# Minibinder variants against a Knr4/Smi1-like domain-containing protein

The target was a Knr4/Smi1-like domain-containing protein.

Target sequence: MWKNMILEIGDILKSVNYKLNTPATDTEVQRLREHVKEKFNVDLPSEYEEFLKTVNGLDFDGLVLYGVDSSLLETKKDEHICGFIDTNEIWYENEFQKEYLFFGDSNIAWFCKSLSDGTYLELDKPSGTVMNTYNDFNTMLEEALKITLL

Starting binder sequence: MEELIETVRTFLELRAAGELDEESGEVIFSRLEQIKEENGLSNAQLFMLAYSSGEFTEEEVRAVRREFVIYLLAKKKAREAYIKRTGRPPPR

Computed backbone of the complex, before any changes:
């Protein structure tokens, strides 16, 4: 389901001679997984890793989904990537935000996982009010992408 | 809200008549951009308002939004090219 929405976004980008970010390699995802475990003591969801291997982050129509940080890539690319680790460290400047692992955001929402109970959430920016809950990463990803495509 | 509805309707009517061209598209999309900015809306909020009016189908709203997003991306690309060539942002 969400892969078809990524293809639709790709078609829109192609019409103006842009392209989707290059998929992350297995090695790049492994580096991210190891650094996230080391730095945050959490495991990456396997569904997020599959997203990264499909497209290494997305910045489209106000939605930002994080990718493997540029410092961890095997080759330097001229692509706009909002780094997963770097961005979570920015959010963690606020103590309340340390209870979540963030995967993306827009002007009005954070898309994240609660580290206390494993639930996936849409939080209101900046209040942190829970606006929606999801059972897994793919469901959250699909709903976030639907917002960009209506 | 009335202005948003009229602008979306105009797009759909011109497209259906085969009369939508670069000039009419520019007028329509610059007006949508103006409405969005004057009301402090995201694209999602703008087109949700259009859909919630009850005047348009989901398919119609998706079609307008797709072309508006393409317009915005093309405008961004042109702005970036101007900056690369001249070293400064274009006039607004």
């Amino acid at each position: 389901m969400w892969k078809n929405m990524i293809l639709e976004i790709g078609d829109i980008l192609k019409s103006v001679n842009y392209k989707l970010n290059t998929p992350a390699t297995d090695t790049e995802v492994q580096r991210l997984r190891e650094h996230v475990k080391e730095k945050f003591n959490v495991d990456l969801p396997s569904e997020y890793e599959e997203f990264l291997k499909t497209v290494n982050g997305l910045d489209f129509d106000g939605l930002v989904l994080y990718g493997v940080d540029s410092s961890l890539l095997e080759t330097k690319k001229d692509e706009h990537i909002c780094g997963f680790i770097d961005t979570n460290e920015i959010w963690y400047e606020n103590e309340f935000q340390k209870e979540y692992l963030f995967f993306g955001d827009s002007n009005i929402a954070w898309f994240c996982k609660s580290l206390s109970d494993g639930t996936y959430l849409e939080l209101d920016k900046p209040s942190g009010t829970v606006m929606n809950t999801y059972n897994d990463f793919n469901t959250m990803l699909e709903e976030a992408l639907k917002i960009t495509l209506l | 809200m009335e202005e948003l509805i009229e602008t979306v309707r105009t797009f759909l009517e011109l497209r259906a008549a085969g009369e939508l061209d670069e000039e009419s598209g520019e007028v329509i999309f610059s007006r949508l951009e103006q409405i969005k900015e004057e009301n402090g809306l995201s694209n999602a909020q703008l087109f949700m308002l259009a859909y919630s009016s009850g005047e348009f189908t989901e398919e119609e709203v998706r079609a307008v939004r797709r072309e508006f997003v393409i317009y915005l991306l093309a405008k961004k690309k042109a702005r970036e090219a101007y900056i690369k060539r001249t070293g400064r942002p274009p006039p607004r």

All structures and outcomes described here were predicted by a model, and none was measured in an experiment.

## Arg62 to Val, Arg65 to Met, Arg66 to Glu

With valine in place of the binder's Arg62, methionine in place of Arg65 and glutamate in place of Arg66, predicted binding was far weaker, and the model found no reliable complex. In the starting design, these helix 4 arginines met the target as follows: Arg62 formed a salt bridge with Glu8, Arg65 formed one with Asp61, and Arg66 rested on Ile12. Losing positive charge opposite acidic residues was a plausible cause, though the mutations were not separated.

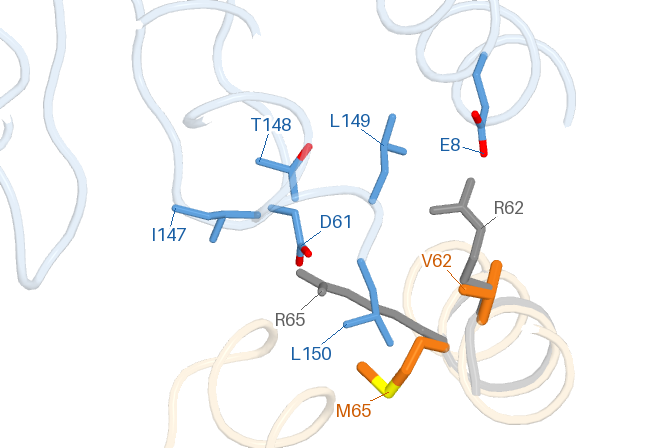
Val62 and Met65 overlaid on the earlier pose near target Glu8, Asp61 and Leu150, with old side chains gray, new ones orange and target residues blue. Here and below, any dashes link polar atoms that lie close in one sampled model; some don't hold up in repeat predictions, and the text doesn't count them.

## Val61 to Asp, Arg66 to Phe, Lys77 to Glu

A variant with aspartate in place of Val61, phenylalanine in place of Arg66 and glutamate in place of Lys77 was expected to be a much weaker binder. Its placement was uncertain. Val61 had lain against target Leu150, while Lys77 had hydrogen-bonded to the backbone of target Val16 and leaned on Tyr18. Carboxylates probably suited neither role, but no single mutation could be blamed.

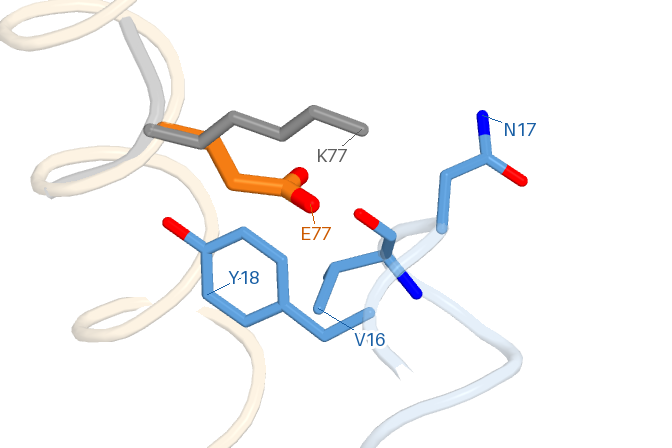
Glu77 overlaid on the earlier pose beside target Val16, Asn17 and Tyr18.

## Leu73 to Arg

Arginine in place of Leu73 sharply reduced predicted binding. The leucine, on helix 4, had packed against target Val16, and without it no dependable pose emerged. A long, charged side chain was probably hard to accommodate on this nonpolar patch.

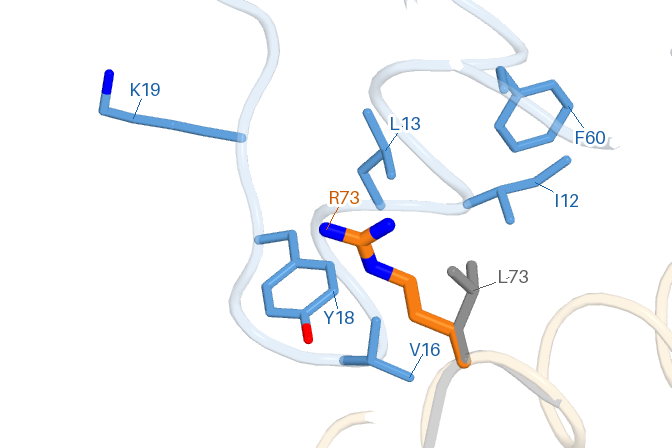
Arg73 overlaid on the earlier pose near target Ile12, Val16, Tyr18 and Phe60.

## Leu72 to Gln

Glutamine in place of Leu72 improved predicted binding, and this variant became the best design so far. The leucine, also on helix 4, had made no consistent contact with the target, whereas glutamine grazed its Asp61. A neutral polar group may have been a better neighbor for that carboxylate, although so light a contact explained little.

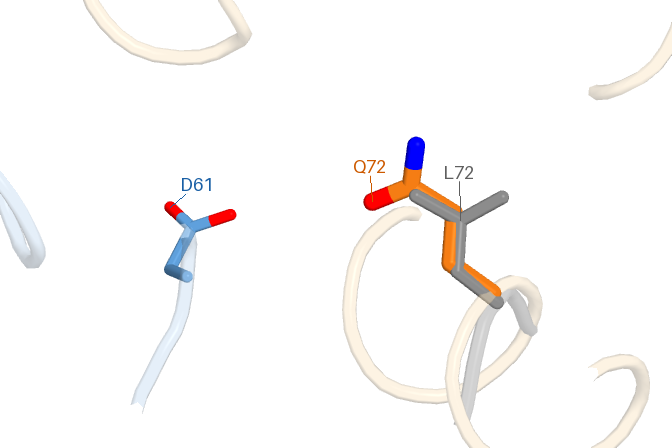
Gln72 in place of leucine, beside target Asp61.

## Ala44 to Gly, Ile70 to Val, Gln72 to Glu

Predicted binding was weaker with glycine in place of Ala44, valine in place of Ile70 and glutamate in place of Gln72. Glycine lost alanine's faint contact with target Ile147, while valine brushed the same residues as isoleucine had. Glu72 put a negative charge close to target Asp61, so repulsion may have contributed. Elsewhere, binder Leu73 gained packing on Tyr18, but Arg62 lost its salt bridge to Glu8. Gln72 was retained.

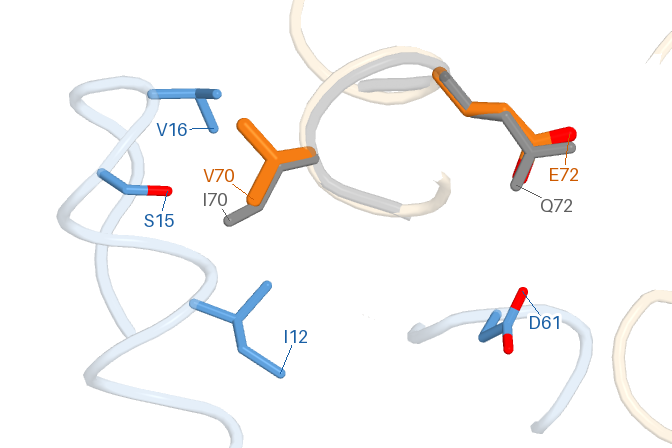
Val70 and Glu72 with target Ile12, Ser15, Val16 and Asp61.

## Arg62 to Ile

Isoleucine in place of Arg62 gave a variant far inferior by the score, which the model could not place with confidence. Besides pairing with target Glu8, the arginine had hydrogen-bonded to the Leu149 backbone and packed against Leu150. A short, branched hydrocarbon could supply neither polar interaction, which likely accounted for the loss.

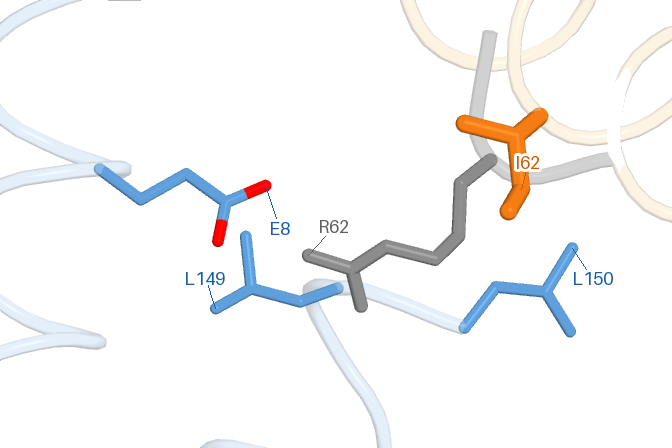
Ile62 in place of arginine, near target Glu8, Leu149 and Leu150.

## Gly25 to Lys, Leu49 to Lys, Glu67 to Asp

The variant with lysine in place of Gly25, lysine in place of Leu49 and aspartate in place of Glu67 was expected to be a stronger binder. All three mutations were carried forward into the best design so far. These positions, on helices 2, 3 and 4 respectively, had no lasting contact with the target before or after, and binder Arg62 even lost its hydrogen bond to the Leu149 backbone. The contacts did not explain the gain.

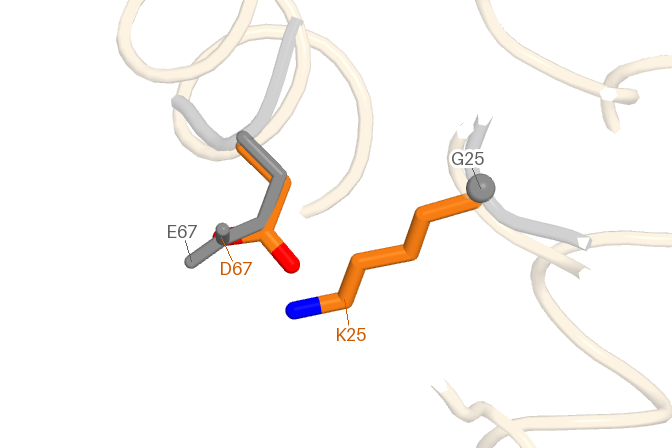
Lys25 and Asp67 on the binder, with no target residue near enough to be drawn.

## Leu73 to Glu

With glutamate in place of Leu73, predicted binding was much weaker. No trustworthy pose remained once the leucine that had covered target Val16 was gone. Both charges had now fared badly here, suggesting that the difficulty lay in burying a charged group of either sign.

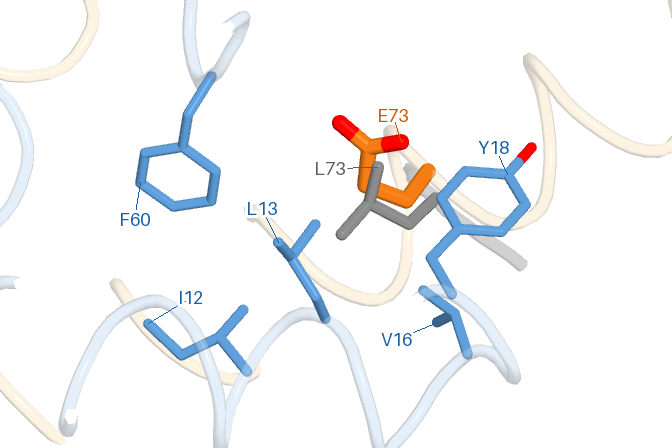
Glu73 in place of leucine, near target Ile12, Val16, Tyr18 and Phe60.

## Asn43 to His, Met48 to Leu, Ala74 to Tyr

Histidine in place of Asn43, leucine in place of Met48 and tyrosine in place of Ala74 together greatly reduced predicted binding. Yet on helix 3, His43 still hydrogen-bonded to target Asp61, and Leu48 still met Leu150. Tyr74 packed against target Val16, which alanine had only skimmed, and binder Val69 gained contact with Asp61. These retained and added contacts left the drop unexplained.

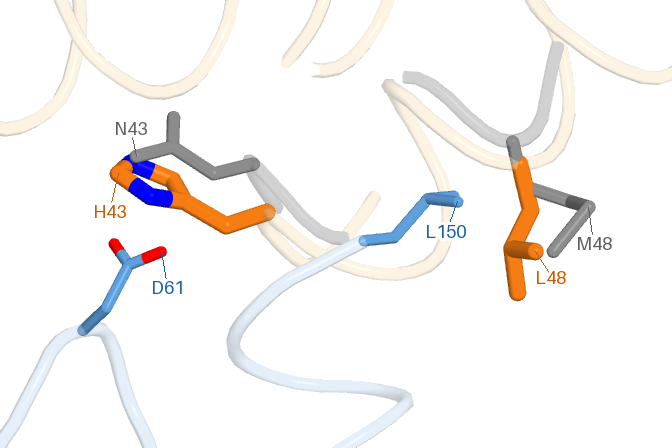
His43 and Leu48 with target Asp61 and Leu150.

## Phe47 to Tyr, Glu58 to Tyr, Arg65 to Glu

A variant carrying tyrosine in place of both Phe47 and Glu58, and glutamate in place of Arg65, was far inferior by the score. It had no convincing pose. Phe47 and Glu58 had been only at the fringe of target Leu150. Arg65, however, had paired with Asp61 and hydrogen-bonded to the backbone of Ile147, Thr148 and Leu150, making its charge reversal the likeliest cause, though this variant could not isolate it.

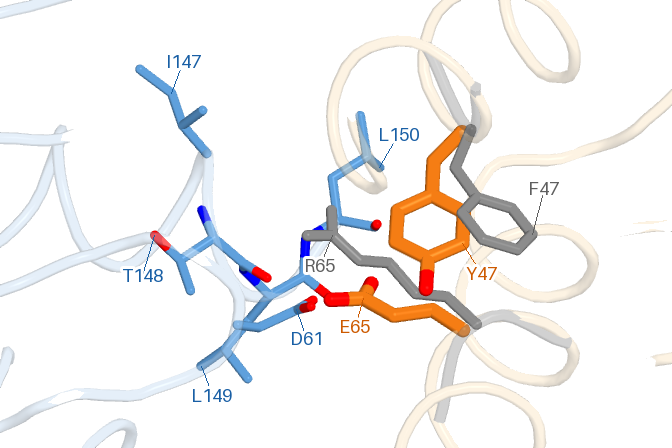
Glu65 and Tyr47 overlaid on the earlier pose near target Asp61 and Ile147 through Leu150.

## Ser42 to Asp

Predicted binding was stronger with aspartate in place of Ser42, and the mutation joined the best design so far. The serine, in the loop just before helix 3, had not engaged the target consistently. Aspartate formed a hydrogen bond with target Asn107. Its slightly longer reach and its ability to accept a bond from an amide offered a reasonable explanation.

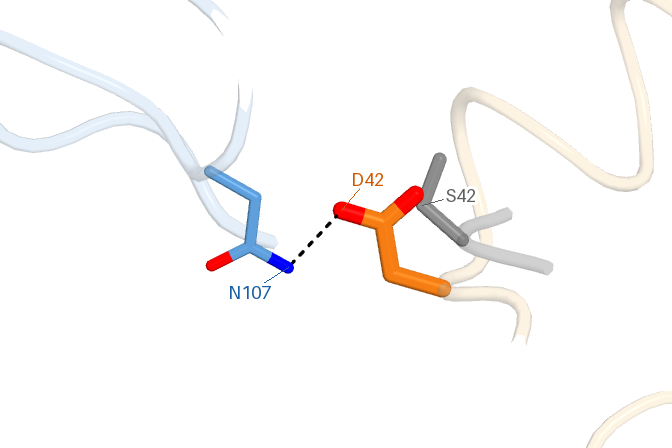
Asp42 in place of serine, beside target Asn107.

## Arg62 to Lys

Lysine in place of Arg62 was expected to make a weaker binder. It kept the packing against target Leu150 but lost the salt bridge with Glu8 and the contact with Leu149. Binder Asp42 also let go of Asn107, and Val61 of Leu150. Positive charge alone seemed insufficient, perhaps because arginine's longer, broader end was needed to reach Glu8.

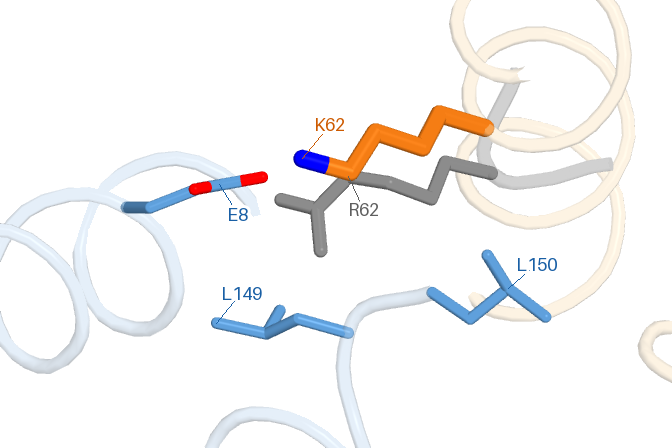
Lys62 in place of arginine, near target Glu8, Leu149 and Leu150.

## Leu73 to Ile

Isoleucine in place of Leu73 left predicted binding essentially unchanged, so leucine stayed. Isoleucine preserved the packing against target Val16 and also reached Tyr18, without a clear benefit. Together with the charged variants, this suggested that the site wanted a nonpolar side chain but tolerated a change in branching.

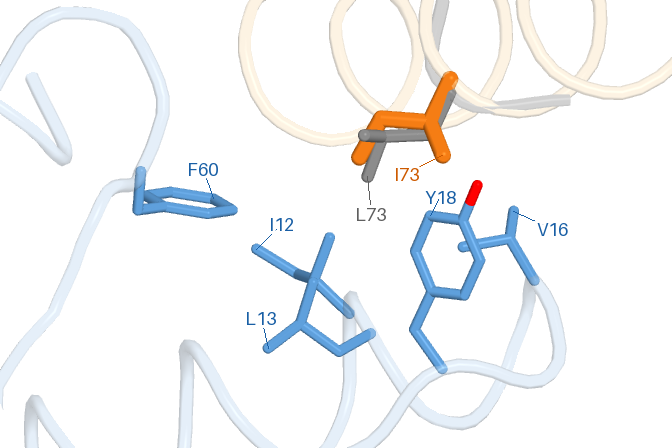
Ile73 in place of leucine, near target Ile12, Val16, Tyr18 and Phe60.

## Ala78 to Glu

With glutamate in place of Ala78, predicted binding was about the same, and the mutation was not adopted. Neither residue at this helix 4 position held any contact with the target, which was consistent with the added charge making little difference.

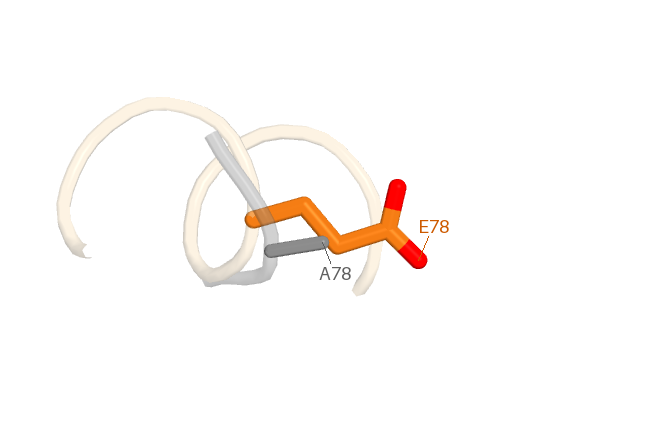
Glu78 in place of alanine, with no target residue within drawing range.

## Arg65 to Glu

Glutamate in place of Arg65, this time alone, made predicted binding far weaker. The model no longer settled on a pose. Arginine had bridged to target Asp61, donated hydrogen bonds to the backbone at the target's C-terminal end, and packed against Thr148 and Leu150. Glutamate could not donate those bonds and would be expected to repel Asp61. This mutation was therefore enough to produce a loss like that of the earlier variant containing it.

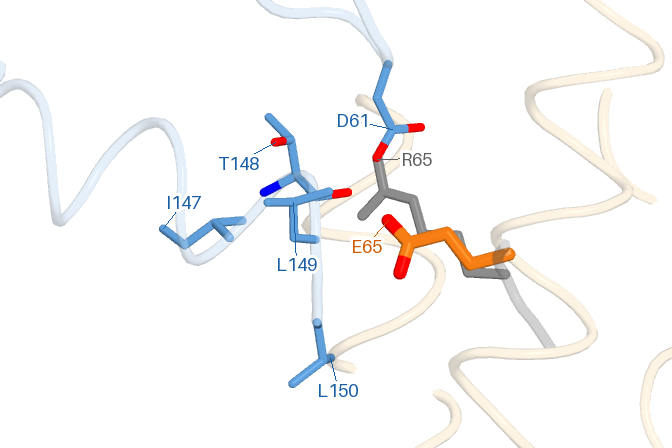
Glu65 in place of arginine, near target Asp61 and Ile147 through Leu150.

## Tyr51 to Leu

The variant with leucine in place of Tyr51 was inferior by the score. Leucine still touched target Leu150 from helix 3, and binder Glu58 gained contact there, but Met48 and Val61 lost theirs. The bond from Asp42 to target Asn107 also disappeared. The larger aromatic ring may have helped hold Leu150 among its binder neighbors.

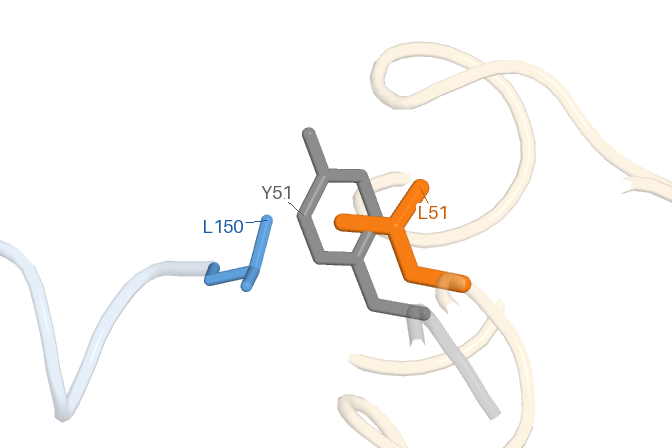
Leu51 in place of tyrosine, beside target Leu150.

## Arg62 to Leu

Leucine in place of Arg62 was expected to give a much weaker binder. It packed against target Leu150, but the Glu8 salt bridge and the Leu149 contact were gone, and binder Met48 and Val61 no longer met Leu150. A new hydrogen bond from Lys77 to the backbone of target Asn17 did not compensate. As with isoleucine, nonpolar bulk appeared to be no substitute for arginine's charged end.

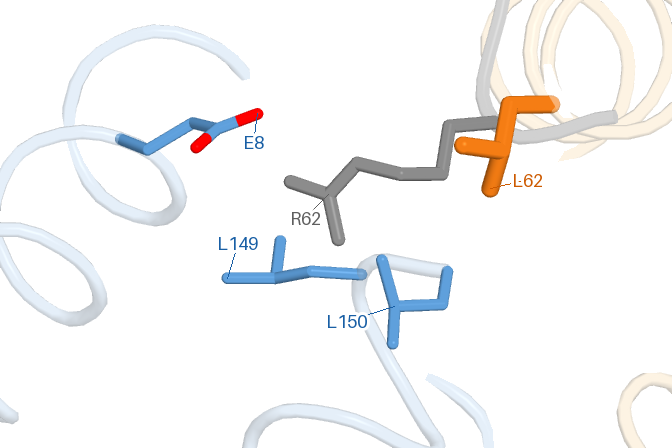
Leu62 in place of arginine, near target Glu8, Leu149 and Leu150.

## The final design

The best design overall combined Gln72, Lys25, Lys49, Asp67 and Asp42. Its predicted binding was far stronger than that of the starting design, and its interface was modelled with confidence.

Final binder sequence: MEELIETVRTFLELRAAGELDEESKEVIFSRLEQIKEENGLDNAQLFMKAYSSGEFTEEEVRAVRRDFVIYQLAKKKAREAYIKRTGRPPPR

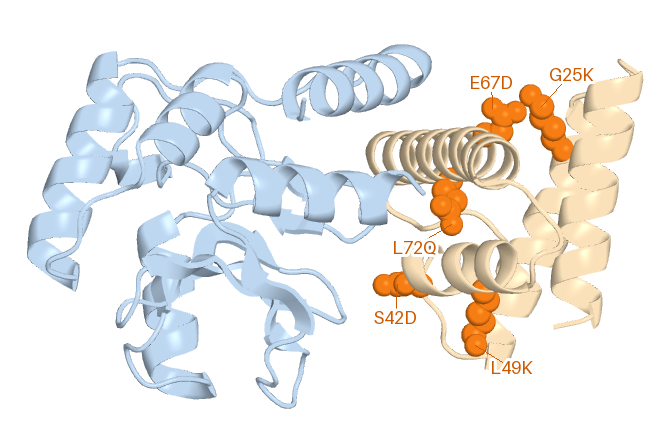
The final complex, with the target pale blue, the binder pale orange and side chains that differ from the start shown as orange spheres.

## What the predictions favored against this target

The predictions favored arginine at binder positions 62 and 65, pairing with target Glu8 and Asp61, with Arg65 also bonding to the target's C-terminal backbone. Around target Leu150 they favored a nonpolar cluster of Met48, Tyr51 and Val61, with tyrosine preferred to leucine at 51. Position 73 called for an aliphatic side chain against target Val16, either leucine or isoleucine.

At the polar edges, aspartate was favored at 42, opposite target Asn107, and glutamine at 72, near Asp61. The final interface also included binder Asn43 with Asp61, Arg66 with Ile12, Val69 with Phe60, Lys77 with Val16 and Tyr18, and Glu80 with Tyr18, though none of these positions was tested alone.

The changes to avoid were charge at 73, glutamate at 65 and replacement of Arg62, even by lysine. Negative charge at 72 was also suspect, although it was tried only alongside other mutations.